The target is an HTH arsR-type domain-containing protein from the Patescibacteria group.

Target sequence: MTKIKTSKQLERHFKGVANHRRIEILFLIQKLDGITLDEIAERIRCNIKTTSEHARRLTQAGLVNKRYQGREVAHSLSPYGKKFFSFIRTFSHS

Starting antibody Fv, numbered sequentially along each chain: VH: EVKLLESGPGLVAPSESLSITCTISGFEVSKNEFSWIRQPPGKGLEWLGVIWFDGDTDFNSLFKSRLSITRDNSKSQVFLEMDSLQTDDTAMYYCAKLLKYMGFLYWGQGTSVTVSS VL: EIVMTQSPKFMSTSIGDRVNITCKATQNVNEVLTWYQQKPGQSPQALIFLADMRDTGVPARFTGSGSGTDFTLTINNVKSEDLADYFCLQDLELPFTFGSGTKLEIK

Folding the sequences together gives this model.
Amino acid sequence: MTKIKTSKQLERHFKGVANHRRIEILFLIQKLDGITLDEIAERIRCNIKTTSEHARRLTQAGLVNKRYQGREVAHSLSPYGKKFFSFIRTFSHS
Amino acid sequence: EVKLLESGPGLVAPSESLSITCTISGFEVSKNEFSWIRQPPGKGLEWLGVIWFDGDTDFNSLFKSRLSITRDNSKSQVFLEMDSLQTDDTAMYYCAKLLKYMGFLYWGQGTSVTVSS
Amino acid sequence: EIVMTQSPKFMSTSIGDRVNITCKATQNVNEVLTWYQQKPGQSPQALIFLADMRDTGVPARFTGSGSGTDFTLTINNVKSEDLADYFCLQDLELPFTFGSGTKLEIK
């Protein structure tokens, strides 16, 4: 239940989003919960392989959860991903 | 590379039918959604209808009785048919690829249709 | 049917100006609102999707804002190549509907 994270844990989250495409993907997932990898790739105009790598890094950073719906993979923000998105948005409005 | 290309008759007489073909590359037609949209000269855009990935269709009610949208998945083609054309059906006709909730990201160049005697 | 009303219909502006174009929906469309630019003789091209997300390659001087029923496209530092018609679209509910359009001219 504690919300205190070590600097090492925080580093993982920040490194996961240290890319303008991954920040865009976070915003897209926040707006369209359940968006599929194909939809992300089409929207950001990147090939599926590159998009998959971005999604994987966001998942490894603990910011994005994947759900399998048949052959499709749906993406949503994790609980921490939602908090992290709100933090980033505060900076974008500075 | 994504391309949508409309091909139509150009000139149609009043009361006749219109048939336009959209040829698509870069997407599997059977897994994607496509719409027809038109634009009368000097005017705004009118959504005509959509064909969904499963082949179901929905139409703008203003045109519903006169429209048919079909496809041929093996030829990567989507078709628009419209009956009983009048002069106010003169427009540029577009096919466009729908990305649900994110609009039409890919448009053809359009094909001009003039309804005149 | 959700009616999308744009204003102004017509705007004449100078290079370097800031322009606001509004789109109002008769019903809540959440953030499901796309802005298009149509240059003379061309097909529409997407600028902004989901109300405020810029399409790839769109200059940062184009920004979108709003949610629900009231939306704004802002063009900062207008350039000569911005001469175009601008349209909004909602594709939340059938029938999908476009805004009435705004013609932007450069003095």

Every complex described here is a model, and every binding outcome is a prediction drawn from it rather than a measurement.

The first variant pairs VH K97R with VL D55E, and predicted affinity falls far below that of the starting design, which remains the incumbent. VH Lys97 forms a salt bridge with target Glu42, while VL Asp55 bridges to target Arg43 and Arg45. Both swaps keep the charge but lengthen the side chain, so these pairings may depend on exact reach. The variant has no reliable pose to confirm this.

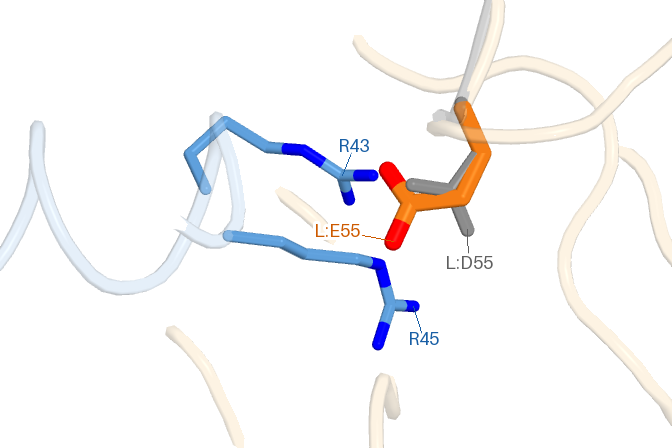
VL D55E near target Arg43 and Arg45, overlaid on the incumbent's pose, with the old side chain gray, the new one orange and target residues blue. Dashes in these pictures mark polar contacts in a single prediction; the text follows the consensus of the predictions, so the two can differ.

VH D54N with VH L105I is predicted to be beneficial, and both swaps carry forward. Position 54, in CDR-H2, has no lasting contact with the target as either residue. In CDR-H3, Ile105 lies against target Glu42 and Arg43 as leucine did, and adds a backbone hydrogen bond to target Arg45. Branching close to the main chain may steady the loop for that bond, though the two swaps are not tested separately.

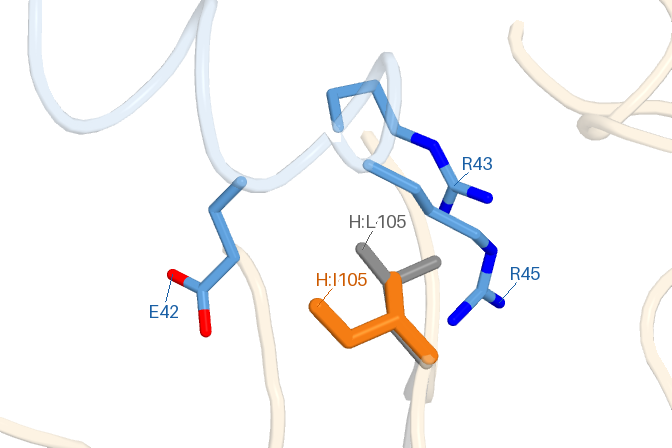
VH L105I with target Glu42, Arg43 and Arg45.

With VH F27N, VL F49Y and VL M53F, the modelled interaction gets much weaker. In the incumbent, VH Phe27 rests on target Glu42, the framework residue VL Phe49 on target Arg43, and VL Met53 on the target helix bearing Glu24, Phe27, Leu28 and Lys31. The swaps remove one ring, add a hydroxyl to another and stiffen a flexible side chain. Any of these could disturb the fit, and no dependable pose emerges.

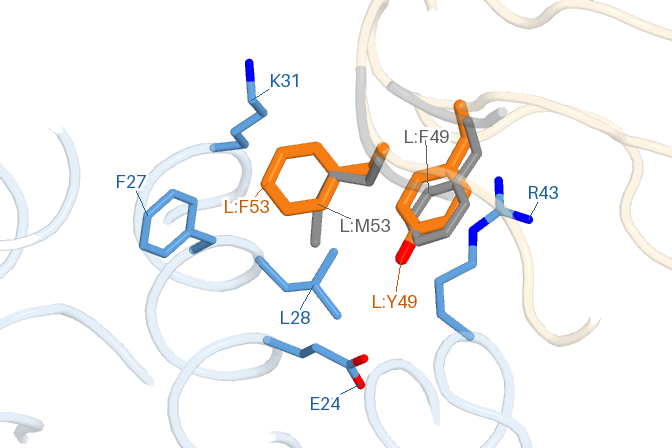
VL M53F and VL F49Y with target Glu24, Phe27, Leu28, Lys31 and Arg43.

Combining VH F53H and VH I105R lowers predicted affinity. VH position 53 stays out of steady contact. VH Arg105 hydrogen-bonds to the backbone of target Glu42, but brings positive charge close to target Arg43 and Arg45, where repulsion is plausible. Neighbouring contacts go too: VH Met102 leaves target Ile35, VL Asp55 loses its bridge to target Arg45, and VL Thr56 loses a hydrogen bond to the backbone of target Ile44.

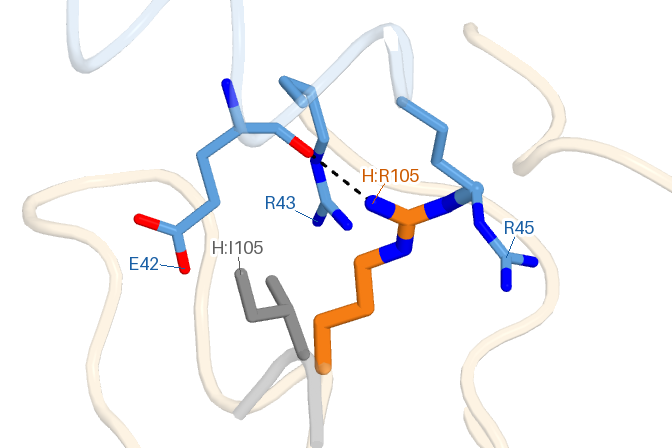
VH I105R with target Glu42, Arg43 and Arg45.

The predicted effect of VH M102D, VH Y106W and VL T56Y is strongly negative, and the model finds no convincing placement. VH Met102 normally nestles against target Leu32, Ile35 and Arg43, a largely nonpolar contact that a short, charged aspartate would be expected to fill poorly. The other swaps add bulk where VH Tyr106 grazes target Glu42 and Arg45 and where VL Thr56 meets target Ile44 and Arg45.

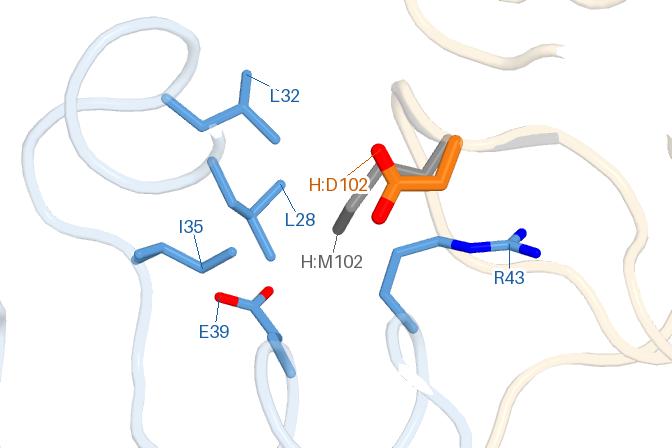
VH M102D overlaid on the incumbent's pose, with target Leu28, Leu32, Ile35, Glu39 and Arg43.

A variant carrying VH M102Y, VL F49P and VL M53D scores far below the incumbent in the predictions. It trades the pliable VH Met102 for a rigid ring, removes the aromatic face that meets target Arg43, and puts an acid where VL Met53 covers target Phe27 and Leu28. Proline may also distort the framework. With the pose unresolved, these causes cannot be separated.

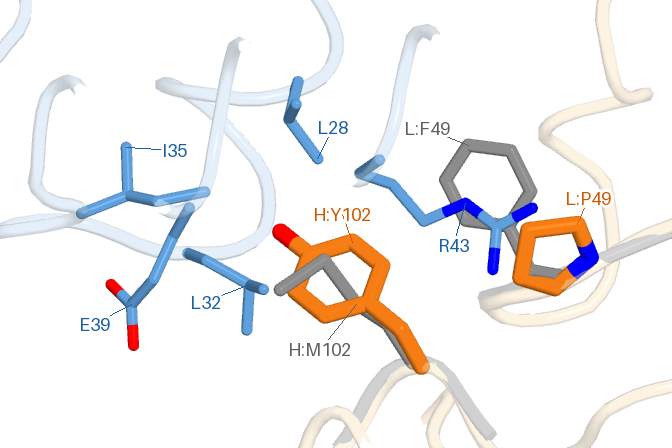
VH M102Y and VL F49P overlaid on the incumbent's pose, with target Leu28, Leu32, Ile35, Glu39 and Arg43.

VH F27H, VH I105D and VL D55W together are predicted to be highly deleterious. Tryptophan cannot replace the salt bridges from VL Asp55 to target Arg43 and Arg45. VH Asp105 offers an acid nearby, but at a position that also adjoins target Glu42, and histidine makes the VH Phe27 contact with that glutamate more polar. No trustworthy pose shows how the new residues settle.

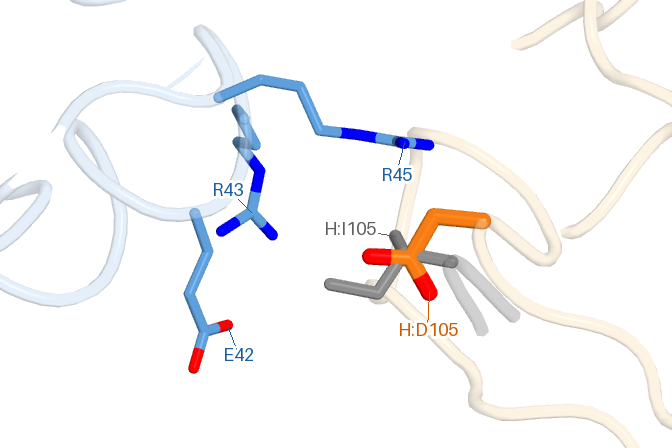
VH I105D with target Glu42, Arg43 and Arg45.

Predicted affinity rises with VH Y101K, VL N30G and VL L33F, and this variant becomes the incumbent. VH Lys101 leans on target Leu32 as the tyrosine did, presumably through its hydrocarbon stem, so a ring seems unnecessary here. Neither CDR-L1 position holds a steady target contact before or after. The contacts do not explain the gain.

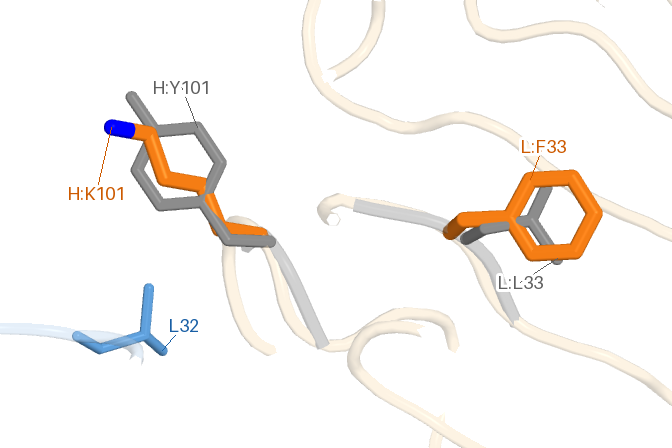
VH Y101K and VL L33F with target Leu32.

For VH L99I, VL F49W and VL L50K, the modelled interaction weakens sharply and the binder's placement becomes uncertain. VL Leu50 sits against target Lys31 and Leu32, with a backbone hydrogen bond to the former, so lysine here risks meeting a like charge. The other swaps reshape the contact of VH Leu99 with target Glu39, Glu42 and Arg43, and enlarge the VL ring beside that same arginine.

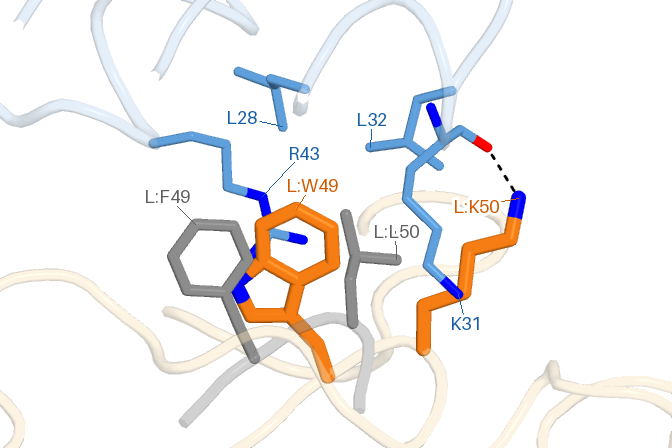
VL L50K and VL F49W with target Leu28, Lys31, Leu32 and Arg43.

Swapping in VH I105F and VL M53F has a large negative predicted effect. VH Phe105 keeps only the contact with target Arg43, giving up Glu42 and the backbone bond to Arg45. VL Phe53 still covers target Phe27 and Leu28, but reaches Glu24 instead of Lys31, while VL Phe49 picks up target Leu28. The new rings appear to shift the interface, and the added contacts do not seem to repay the losses.

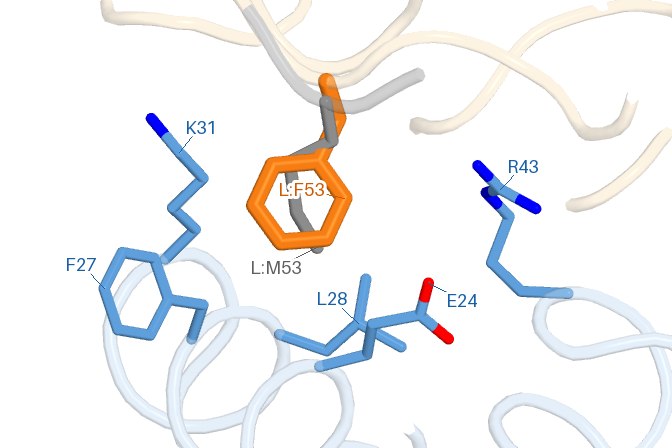
VL M53F with target Glu24, Phe27, Leu28, Lys31 and Arg43.

VH L99F plus VH I105V scores below the incumbent in predicted affinity. VH Phe99 retains target Glu42 and Arg43 but loses Glu39. The smaller VH Val105 touches only target Arg43 and lacks the backbone bond to Arg45, so branching alone does not guarantee that bond. VH Lys97 also loses its salt bridge and packing with target Glu42, suggesting that these CDR-H3 residues depend on one another for position.

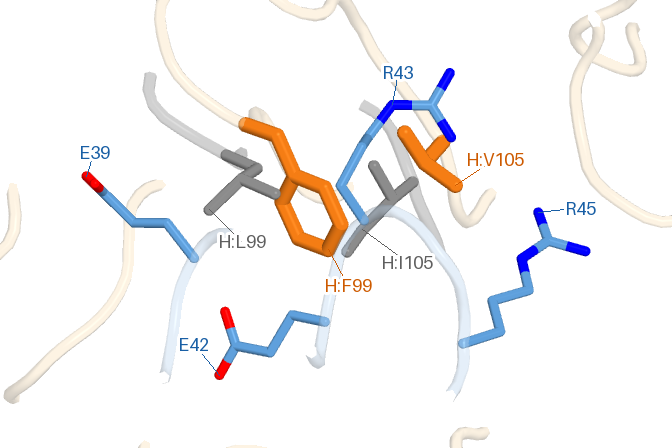
VH L99F and VH I105V with target Glu39, Glu42, Arg43 and Arg45.

Predicted affinity drops steeply with VH L99W, VH Y106I and VL F49W. VH Leu99 and VL Phe49 both touch target Arg43, and two tryptophans may crowd it. Isoleucine also removes the VH Tyr106 ring that now rests on target Glu42. Crowding remains an inference, since the variant adopts no well-defined pose.

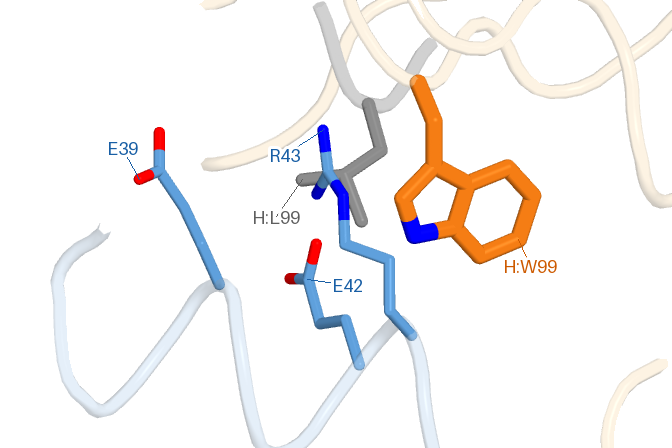
VH L99W with target Glu39, Glu42 and Arg43.

The combination of VH M102Y, VH I105Q and VL D52W is predicted to be strongly deleterious, and its binding mode is unresolved. VL Asp52 forms a salt bridge with target Lys31 that tryptophan cannot make. The VH swaps put a ring against target Leu32 and Ile35 and a polar amide against target Glu42 and Arg43, altering both positions whose backbones bond to the target arginines.

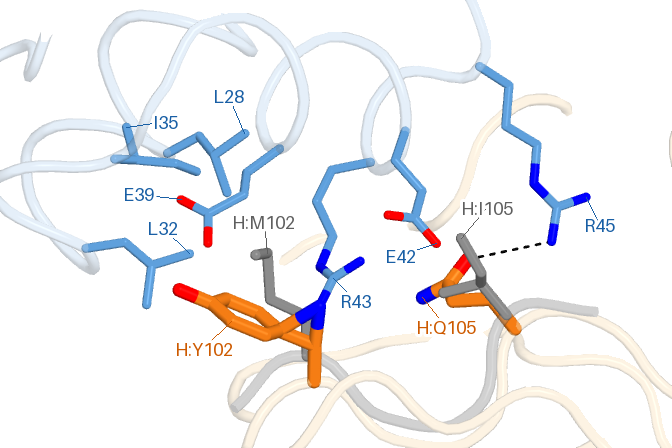
VH M102Y and VH I105Q with target Leu28, Leu32, Ile35, Glu39, Glu42, Arg43 and Arg45.

VH I105T with VL D55F makes the modelled interaction far weaker. VH Thr105 preserves isoleucine's contacts and adds a hydrogen bond to target Glu42, and VL Phe49 gains target Leu28. VL Phe55, however, merely lies against target Arg43, where aspartate formed salt bridges to both Arg43 and Arg45. Losing that charge pairing is the likelier cause, although threonine is never tested alone.

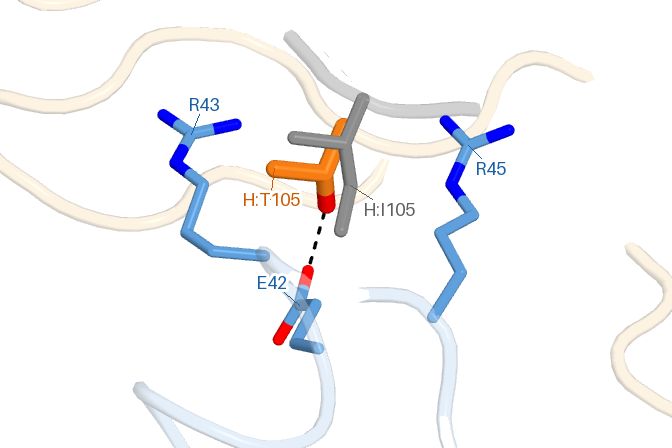
VH I105T with target Glu42, Arg43 and Arg45.

The predicted effect of VH E28I, VH D56K and VL V32I is positive, and all three swaps are kept. The two VH positions, in CDR-H1 and CDR-H2, lose their acids but make no steady target contact in either form. VL Ile32 just brushes target Leu32, which valine did not steadily reach. So faint a contact hardly explains the result.

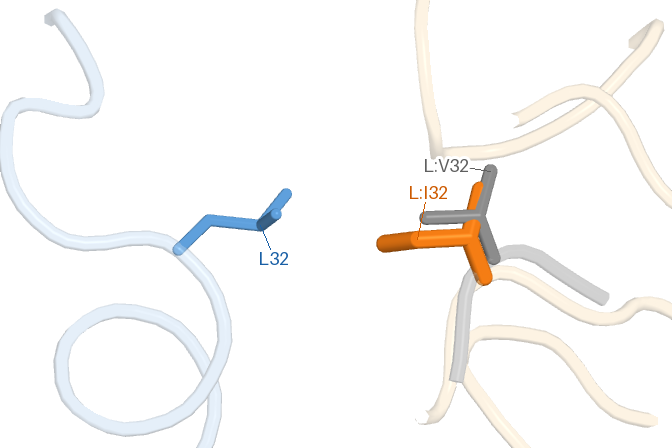
VL V32I with target Leu32.

This variant is the best overall, with predicted affinity far above the start and a moderately confident modelled interface. It carries VH E28I, D54N, D56K, Y101K and L105I, and VL N30G, V32I and L33F.

Final design: VH: EVKLLESGPGLVAPSESLSITCTISGFIVSKNEFSWIRQPPGKGLEWLGVIWFNGKTDFNSLFKSRLSITRDNSKSQVFLEMDSLQTDDTAMYYCAKLLKKMGFIYWGQGTSVTVSS VL: EIVMTQSPKFMSTSIGDRVNITCKATQNVGEIFTWYQQKPGQSPQALIFLADMRDTGVPARFTGSGSGTDFTLTINNVKSEDLADYFCLQDLELPFTFGSGTKLEIK

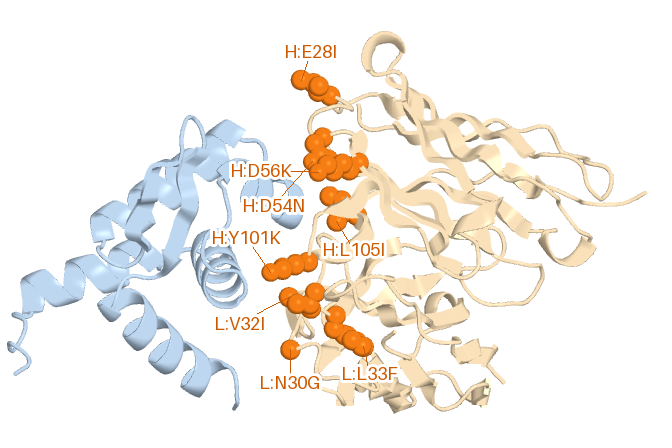
The whole final complex, with the target pale blue, the binder pale orange and side chains that differ from the start as orange spheres.

The predictions favor a binder that answers this target's exposed charges: a short acid at VL 55 for target Arg43 and Arg45, acids at VL 31 and 52 for target Lys31, and lysine at VH 97 for target Glu42. Around these they favor medium-sized nonpolar side chains. VH Leu99 and Ile105 cover the helix bearing target Glu42 and Arg43, VH Met102 meets target loop residues Leu32 and Ile35, and VL Leu50 and Met53 span the stretch from target Phe27 to Leu32. The existing rings at VH 27, VH 106 and VL 49 are worth keeping, as is VL Thr56 for its bond to the backbone of target Ile44.

The predictions disfavor removing or lengthening the salt-bridging residues, placing positive charge beside target Lys31, Arg43 or Arg45, and putting larger rings or new acids into the nonpolar contacts. Because every swap comes in combination, these are trends rather than verdicts on single residues. The predicted gains all come from variants that preserve the core contacts and change the periphery, with VH L105I the only central swap retained.